User: The target is a putative hydrolase from Leptospira.

Target sequence: MLPYQSFVNQLSRDFDAIPDTSETKSGVIFPLFGSKETAEGIILTERAKHLKSHPGQISFPGGVMETSDPNLLVTALREWEEEMGVERTALDILGKLQGLHTRTGFHITPFLAKYDGDFTFSQNKDEVERIILLPFSDLWTRPFYAIQIPGREPNHFAYYFDLPDGLLWGATCEMILRFLKEHSPFDRSPQIVQPNLTKPPYLDPKSL

Starting minibinder sequence: NQLEYDPEQLSGLIKKVRHVLDEDPHISDAFRAEYEAIAEAAENSDDEDELAQLQLQILGKQMEIFFDNPFSEARKLLQ

This is the structural model for those sequences.
Amino acid sequence: MLPYQSFVNQLSRDFDAIPDTSETKSGVIFPLFGSKETAEGIILTERAKHLKSHPGQISFPGGVMETSDPNLLVTALREWEEEMGVERTALDILGKLQGLHTRTGFHITPFLAKYDGDFTFSQNKDEVERIILLPFSDLWTRPFYAIQIPGREPNHFAYYFDLPDGLLWGATCEMILRFLKEHSPFDRSPQIVQPNLTKPPYLDPKSL
Amino acid sequence: NQLEYDPEQLSGLIKKVRHVLDEDPHISDAFRAEYEAIAEAAENSDDEDELAQLQLQILGKQMEIFFDNPFSEARKLLQ
């Protein structure tokens, strides 16, 4: 459990700033749930499974900036409403977190938010399979791994958790780990594992 | 990292990553250039030790796409 007052005053509120980068710009809502005074967990989505790819990814609600969006907060809020079926007024935007630069050319800006509504979302099933409530206790207790990305120097790792709702990995996991490092006493060391080099998706620990 | 050269795996990896690069307009020019240099070297080599290293590098590129952005259609294309 994390008291909101322990971190909220540290956050940037420069919501109009747009990153000065050639990368594709995107925004996500990083929605916290809990009591009035304390965050108890994170609201995430499982992406729709109608395609023949890997079963649905756990991700933040969000998407790519459109030409009609005046800033990335508007991007994130528009995508929240489209995906979750909940008006943006259910969110108290606490601040802007440090953006993530991806190797393939995306810039992701997360907006930390407090969600005070109920959990009966009207999610868009074309984009969201289900809503996931991730308690912080799972991040402290569930298996936590670092997998080496082959062919890179220096040693380059990707991180993931094996949660009851599925694997938390990729950019979503990275943003959560950055939040925990900056704003919580989280100090776990991951178990280092090697990828299964013979079969995609090489990141899934059950493929090892 | 040591990986035994497998011509079917390498050929499959090259095809899958090229397909992703062709279909996803958001992947950066820098990533595309790194990948194309590796793929070209693999297509022009008959040295099995070199090919094993290039296979490992292409695999790393596929894994980077998987980790990189949950909004990208690219992961669906790599399955």

Reply: Every structure and binding effect here is a computer prediction, not a measurement.

User: What happens when the binder takes two mutations, leucine 13 to valine and leucine 56 to serine?

Reply: Leu13 only grazes target Tyr202, and Leu56 brushes target Pro150, Gly151 and Leu197. Predicted affinity is essentially unchanged, so the starting design stays. Val13 has no lasting contact, while Ser56 still brushes target Pro150 and Gly151. Such marginal contacts probably leave little to lose.

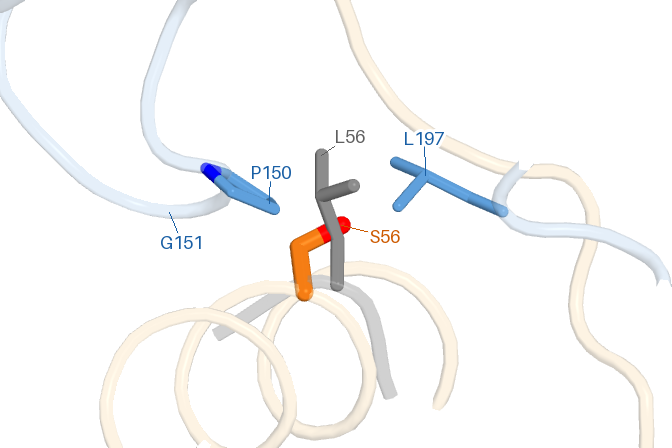
Leucine 56 to serine, with the old side chain gray, the new one orange, and target Pro150, Gly151 and Leu197 blue. Throughout, dashed lines are the polar contacts of just the one model drawn; the text counts only contacts that most of the models share.

User: What about phenylalanine 31 to lysine with phenylalanine 71 to leucine?

Reply: Phe31, in helix 2, rests on target Thr104, and Phe71, in a loop, covers target Ser26, Val28, Gly62 and Gly63. This design is a poorer predicted binder. Leu71 reaches only target Gly63, and Lys31 skims target Arg103 and Thr104. A flat ring may cover the glycines better, and lysine may be repelled by the arginine.

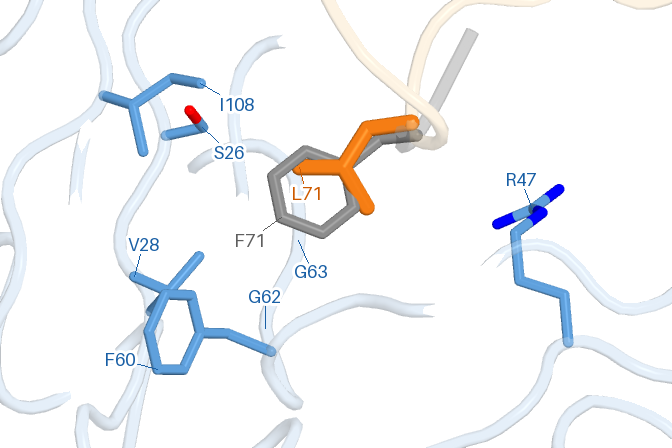
Phenylalanine 71 to leucine, beside target Ser26, Val28, Gly62 and Gly63.

User: And glutamine 62 to glutamate with asparagine 69 to aspartate?

Reply: Gln62, in helix 3, lies against target Tyr202, and loop residue Asn69 against target Phe106 and Ile108. Predicted affinity increases, making this the best design so far and the base for further mutations. Both new side chains make only faint contact, though binder Lys76 now meets target His50. The contacts don't clearly explain the gain.

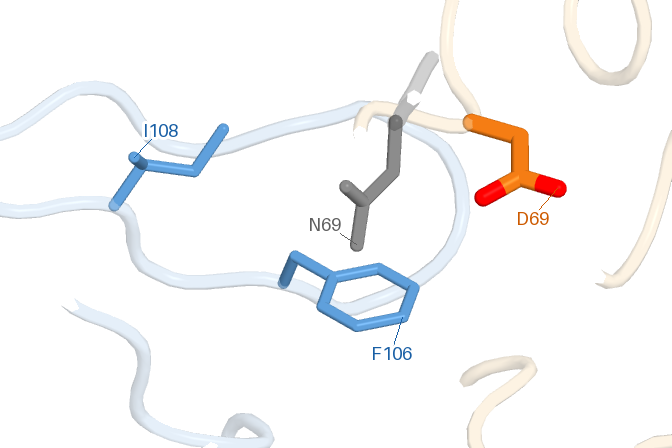
Asparagine 69 to aspartate, near target Phe106 and Ile108.

User: How does glutamate 62 to phenylalanine fare with phenylalanine 71 to glycine?

Reply: Glu62 grazes target Leu203, while Phe71 spans the target patch around Val28 and Gly63. Predicted affinity decreases. Phe62 settles against target Leu203, but Gly71 holds nothing, and the lost ring plausibly outweighs the added one.

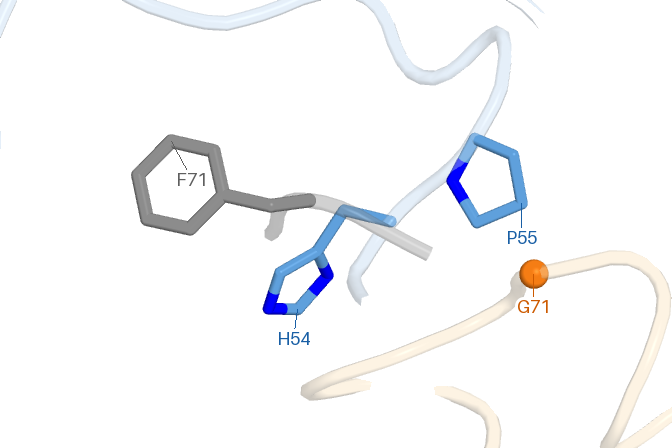
Phenylalanine 71 to glycine, with the old binder overlaid on the new pose near target His54 and Pro55.

User: What about phenylalanine 31 to histidine and isoleucine 65 to glutamate?

Reply: Phe31 sits on target Thr104, which Ile65 in helix 3 touches lightly. The result is a much poorer predicted binder. Both new residues contact that threonine, and His31 hydrogen-bonds to the backbone of target Arg103. However, binder Ile27 and Ser28 lose their hold on the threonine, suggesting that more polar neighbors unsettle this region.

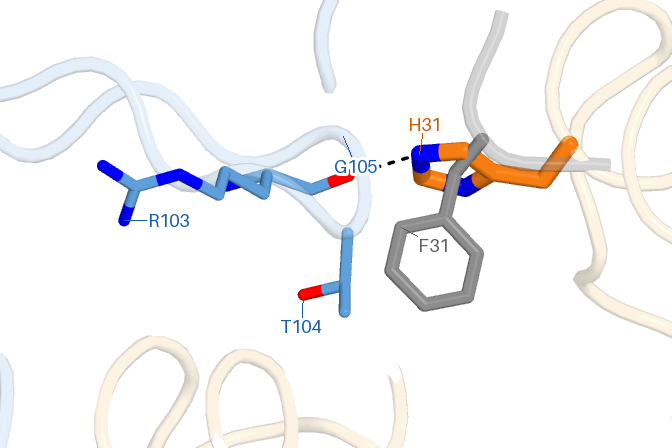
Phenylalanine 31 to histidine, beside target Arg103, Thr104 and Gly105.

User: And aspartate 68 to glutamate with phenylalanine 71 to methionine?

Reply: Asp68, ending helix 3, hydrogen-bonds to the backbone of target Arg103 and Thr104, and Phe71 covers the target's Val28 patch. Predicted affinity decreases sharply. Glu68 loses the bond to the threonine, and Met71 keeps only target Ser26 and Gly63. Although charge and hydrophobicity are preserved, the longer acid and the flexible methionine probably fit less closely.

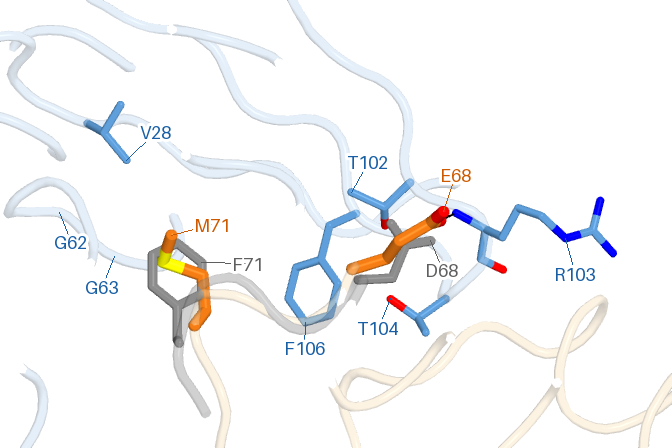
Aspartate 68 to glutamate and phenylalanine 71 to methionine, with target Val28, Gly63, Arg103 and Thr104.

User: What do glutamate 62 to isoleucine and arginine 75 to threonine do?

Reply: Glu62 brushes target Leu203, and Arg75, in helix 4, hydrogen-bonds to target Gln57. The pair makes a poorer predicted binder. Ile62 leans on target Tyr202, but Thr75 has no stable contact, probably because it is too short.

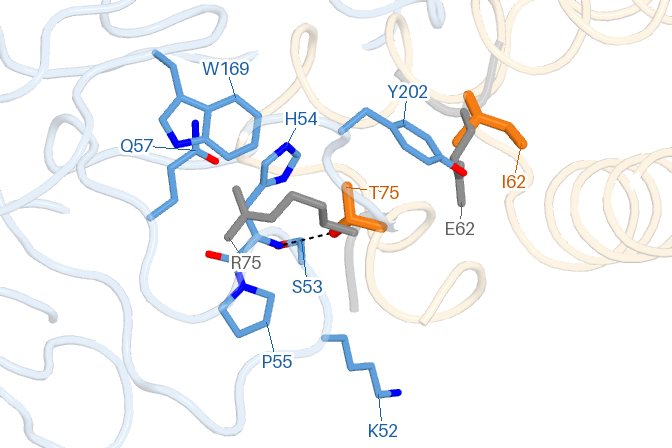
Glutamate 62 to isoleucine and arginine 75 to threonine, with target Gln57, Trp169 and Tyr202.

User: How about histidine 26 to lysine with aspartate 68 to phenylalanine?

Reply: Loop residue His26 hydrogen-bonds to target Thr24 and touches target Phe106, while Asp68 grips the target backbone at Arg103 and Thr104. Predicted affinity decreases. Lys26 retains only target Phe106. Phe68 reaches target Gly170 and bonds to target Thr104 through its own backbone, but a ring cannot accept hydrogen bonds as aspartate does. Either polar loss could be responsible.

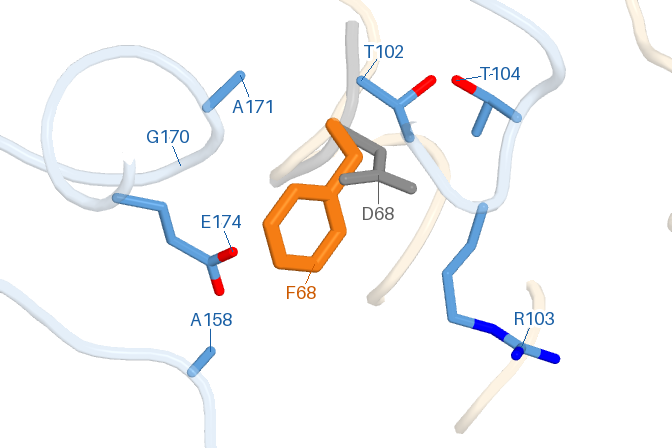
Aspartate 68 to phenylalanine, among target Arg103, Thr104 and Gly170.

User: And glutamine 9 to arginine with leucine 56 to glutamine?

Reply: Gln9, in helix 1, skims target Leu197 and Tyr202, and Leu56, in helix 3, now rests on target Pro150. This is a poorer predicted binder. Arg9 finds no lasting partner, and Gln56 only brushes the proline and its surroundings. Lost hydrophobic contact may matter, but serine at 56 is tolerated in the earlier design, so the cause is unclear.

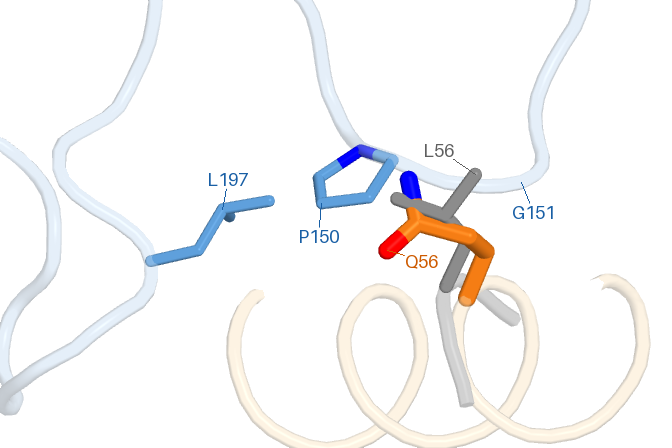
Leucine 56 to glutamine, near target Pro150, Gly151 and Leu197.

User: What about histidine 26 to glutamate and lysine 76 to aspartate?

Reply: His26 contacts target Thr24 and Phe106, and Lys76, in helix 4, lies along target His50. There is a large decrease in predicted affinity. The binder shifts, Glu26 keeps only the phenylalanine contact, Asp76 disengages, and binder Arg75 loses its bond to target Gln57. A short acid probably cannot replace lysine's long chain, which may loosen helix 4.

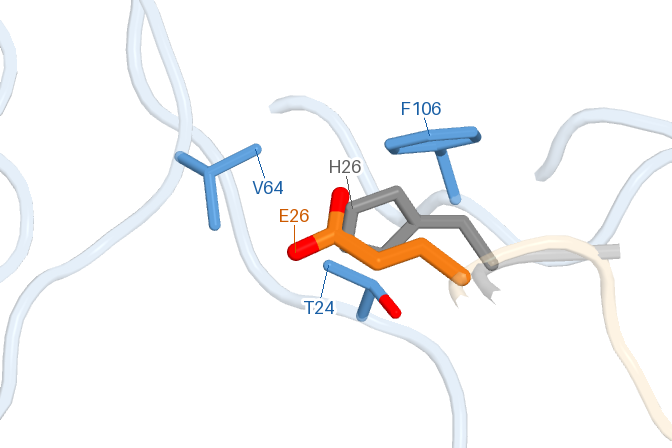
Histidine 26 to glutamate, with target Thr24, Val64 and Phe106.

User: And serine 28 to glutamine with phenylalanine 31 to aspartate?

Reply: Loop residue Ser28 shares a backbone-to-backbone hydrogen bond with target Thr104, on which Phe31 rests. The design is a far poorer predicted binder. Gln28 meets target Arg103 and Gly105, and Asp31 forms a salt bridge with that arginine. But the binder moves, losing both threonine contacts and the salt bridge from its Glu34. The new charge pair apparently cannot compensate.

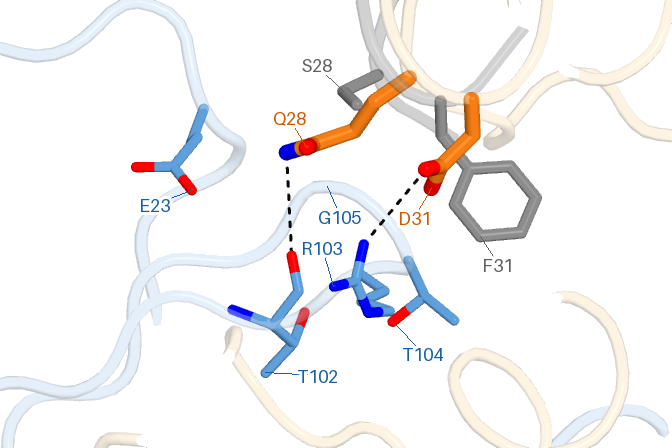
Serine 28 to glutamine and phenylalanine 31 to aspartate, beside target Arg103, Thr104 and Gly105.

User: What comes of glutamine 57 to glutamate with methionine 63 to tyrosine?

Reply: In the binder's helix 3, Gln57 grazes target Gly151, and Met63 nestles among target Ile147, Ile149, Pro150 and Leu203. This is a better predicted binder and becomes the best design so far. Tyr63 contacts target Ile149, Pro150, Pro195 and Pro201, while Glu57 just reaches target Gly151 and Arg152. Aromatic rings stack well on prolines, and an acid suits a nearby arginine, so either mutation may help.

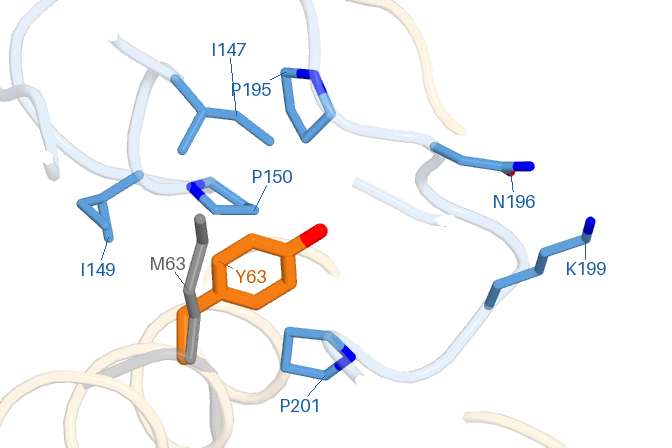
Methionine 63 to tyrosine, among target Ile149, Pro150, Pro195 and Pro201.

User: How about lysine 61 to glutamine with glutamate 62 to glycine?

Reply: Lys61, in helix 3, holds its positive charge near target Arg103 and Arg152, and Glu62 now touches target Pro201. Predicted affinity increases, and this is carried forward as the best design so far. Both new residues hardly touch the target, but binder Glu34 gains a salt bridge to target Arg152, and binder Leu13 and Lys16 meet target Tyr202 and Leu203, respectively. Less repulsion and more room for helix 1 are both plausible reasons.

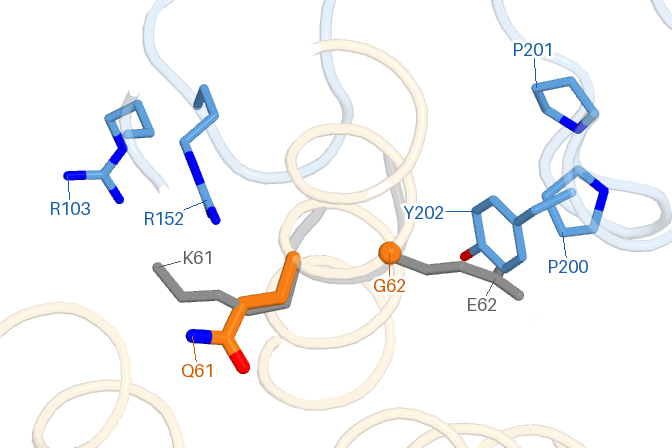
Lysine 61 to glutamine and glutamate 62 to glycine, with target Arg103, Arg152, Pro201 and Tyr202.

User: And leucine 56 to lysine with lysine 76 to glutamate?

Reply: Leu56 now sits against target Leu197, while Lys76 touches target His50 and hydrogen-bonds to the backbone of target Ala48. Predicted affinity decreases greatly. The binder cannot be placed reliably, so its new contacts are unknown. Glutamate cannot donate lysine's hydrogen bond, and a charge at 56 may suit its hydrophobic neighbor poorly.

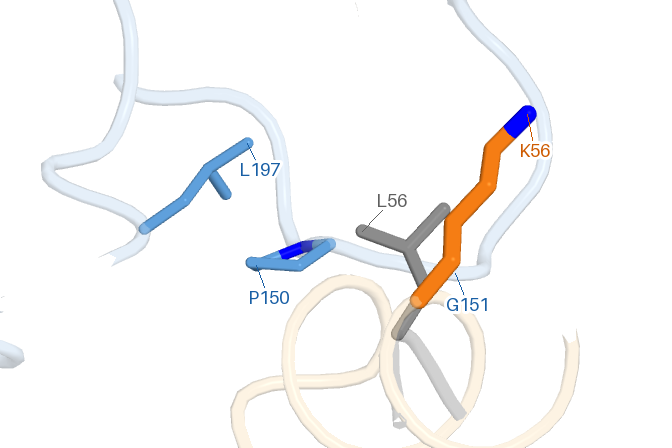
Leucine 56 to lysine, overlaid on the earlier design's pose near target Pro150, Gly151 and Leu197.

User: What about isoleucine 27 to leucine and leucine 59 to histidine?

Reply: Loop residue Ile27 touches target Thr104. Leu59, in helix 3, fits among target Pro150, Leu197 and Pro200, and its backbone bonds to target Tyr202. A much poorer predicted binder results, with no dependable placement on the target. Polar histidine may be unwelcome in that hydrophobic cluster, though altered branching at 27 could also contribute.

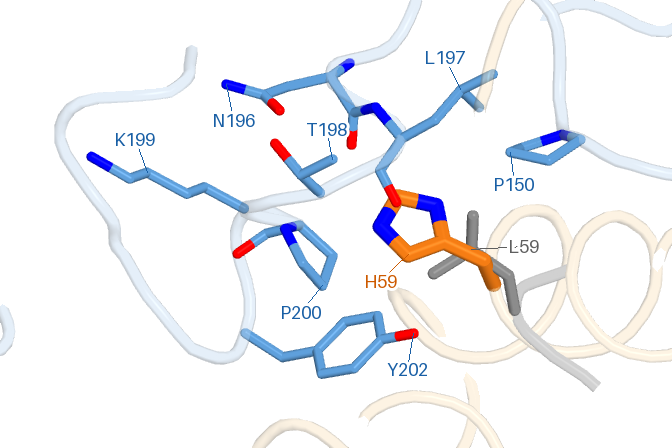
Leucine 59 to histidine, overlaid on the earlier design's pose near target Pro150, Leu197, Pro200 and Tyr202.

User: And phenylalanine 66 to methionine with arginine 75 to phenylalanine?

Reply: Phe66, in helix 3, contacts target Trp169, Pro201, Tyr202 and Leu208, and Arg75 lies against target Gln57 and Trp169. Predicted affinity stays about level, and the mutations are not kept. Met66 preserves most of the old packing, and Phe75 meets target Trp169 and Tyr202, while binder Tyr63 loses some contacts. Gains and losses seem to balance.

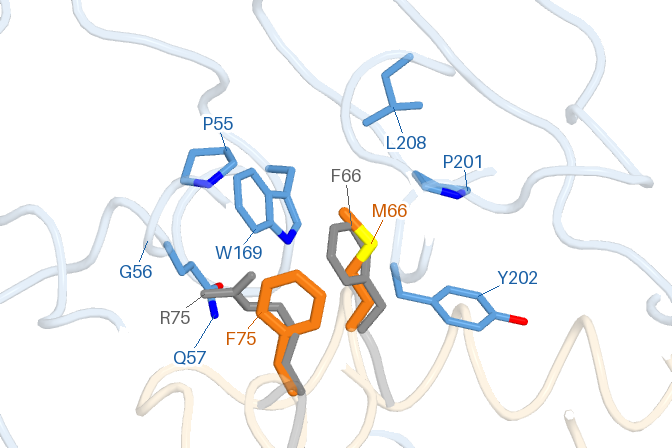
Phenylalanine 66 to methionine and arginine 75 to phenylalanine, with target Gln57, Trp169, Pro201 and Tyr202.

User: What about histidine 26 to glutamate with phenylalanine 71 to glycine?

Reply: His26 hydrogen-bonds to target Thr24, and Phe71 covers target Ser26, Val28, Gly62, Gly63 and Phe106. Predicted affinity decreases. Glu26 stays against the threonine without the bond, Gly71 merely grazes target Arg47, and binder Asp68 loses its bond to the backbone of target Thr104. Uncovering the patch beneath the ring probably contributes.

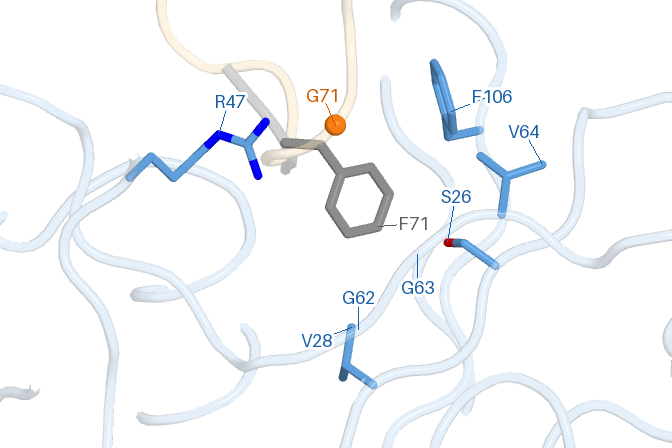
Phenylalanine 71 to glycine, with target Ser26, Val28, Arg47, Gly62, Gly63 and Phe106.

User: Which design is best overall?

Reply: It is the one carrying glutamine 57 to glutamate, lysine 61 to glutamine, glutamine 62 to glycine, methionine 63 to tyrosine and asparagine 69 to aspartate. It is a far better predicted binder than the start, with a confidently modelled interface.

Its sequence: NQLEYDPEQLSGLIKKVRHVLDEDPHISDAFRAEYEAIAEAAENSDDEDELAQLQLEILGQGYEIFFDDPFSEARKLLQ

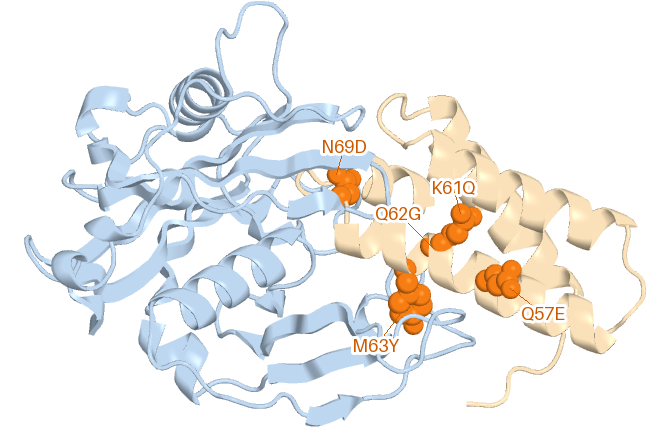
The final complex, with the target pale blue, the binder pale orange and side chains that differ from the start as orange spheres.

User: What does this target want from a binder?

Reply: Because the mutations come in pairs, preferences at single positions are inferences. The predictions favor a hydrophobic face on binder helix 3, with Leu59 and Tyr63 against the target's proline-rich loops and large nonpolar residues at 66 and 67 against target Trp169. They also favor an aromatic ring at binder position 71, covering target Val28, Gly62 and Gly63.

Around target Thr104, they favor packing from binder Ile27 and Phe31, the backbone bond from Ser28, and the short acid Asp68. Near target Arg103 and Arg152, they favor acids at binder positions 34 and 64 and a neutral residue at 61, paired with glycine at 62. At the edges, they favor hydrogen bonds from binder His26 and Lys76, and a large side chain at 75.

The predictions argue against polar replacements at binder positions 31 and 59, larger residues at 68, acids at 76, and removing the ring at 71.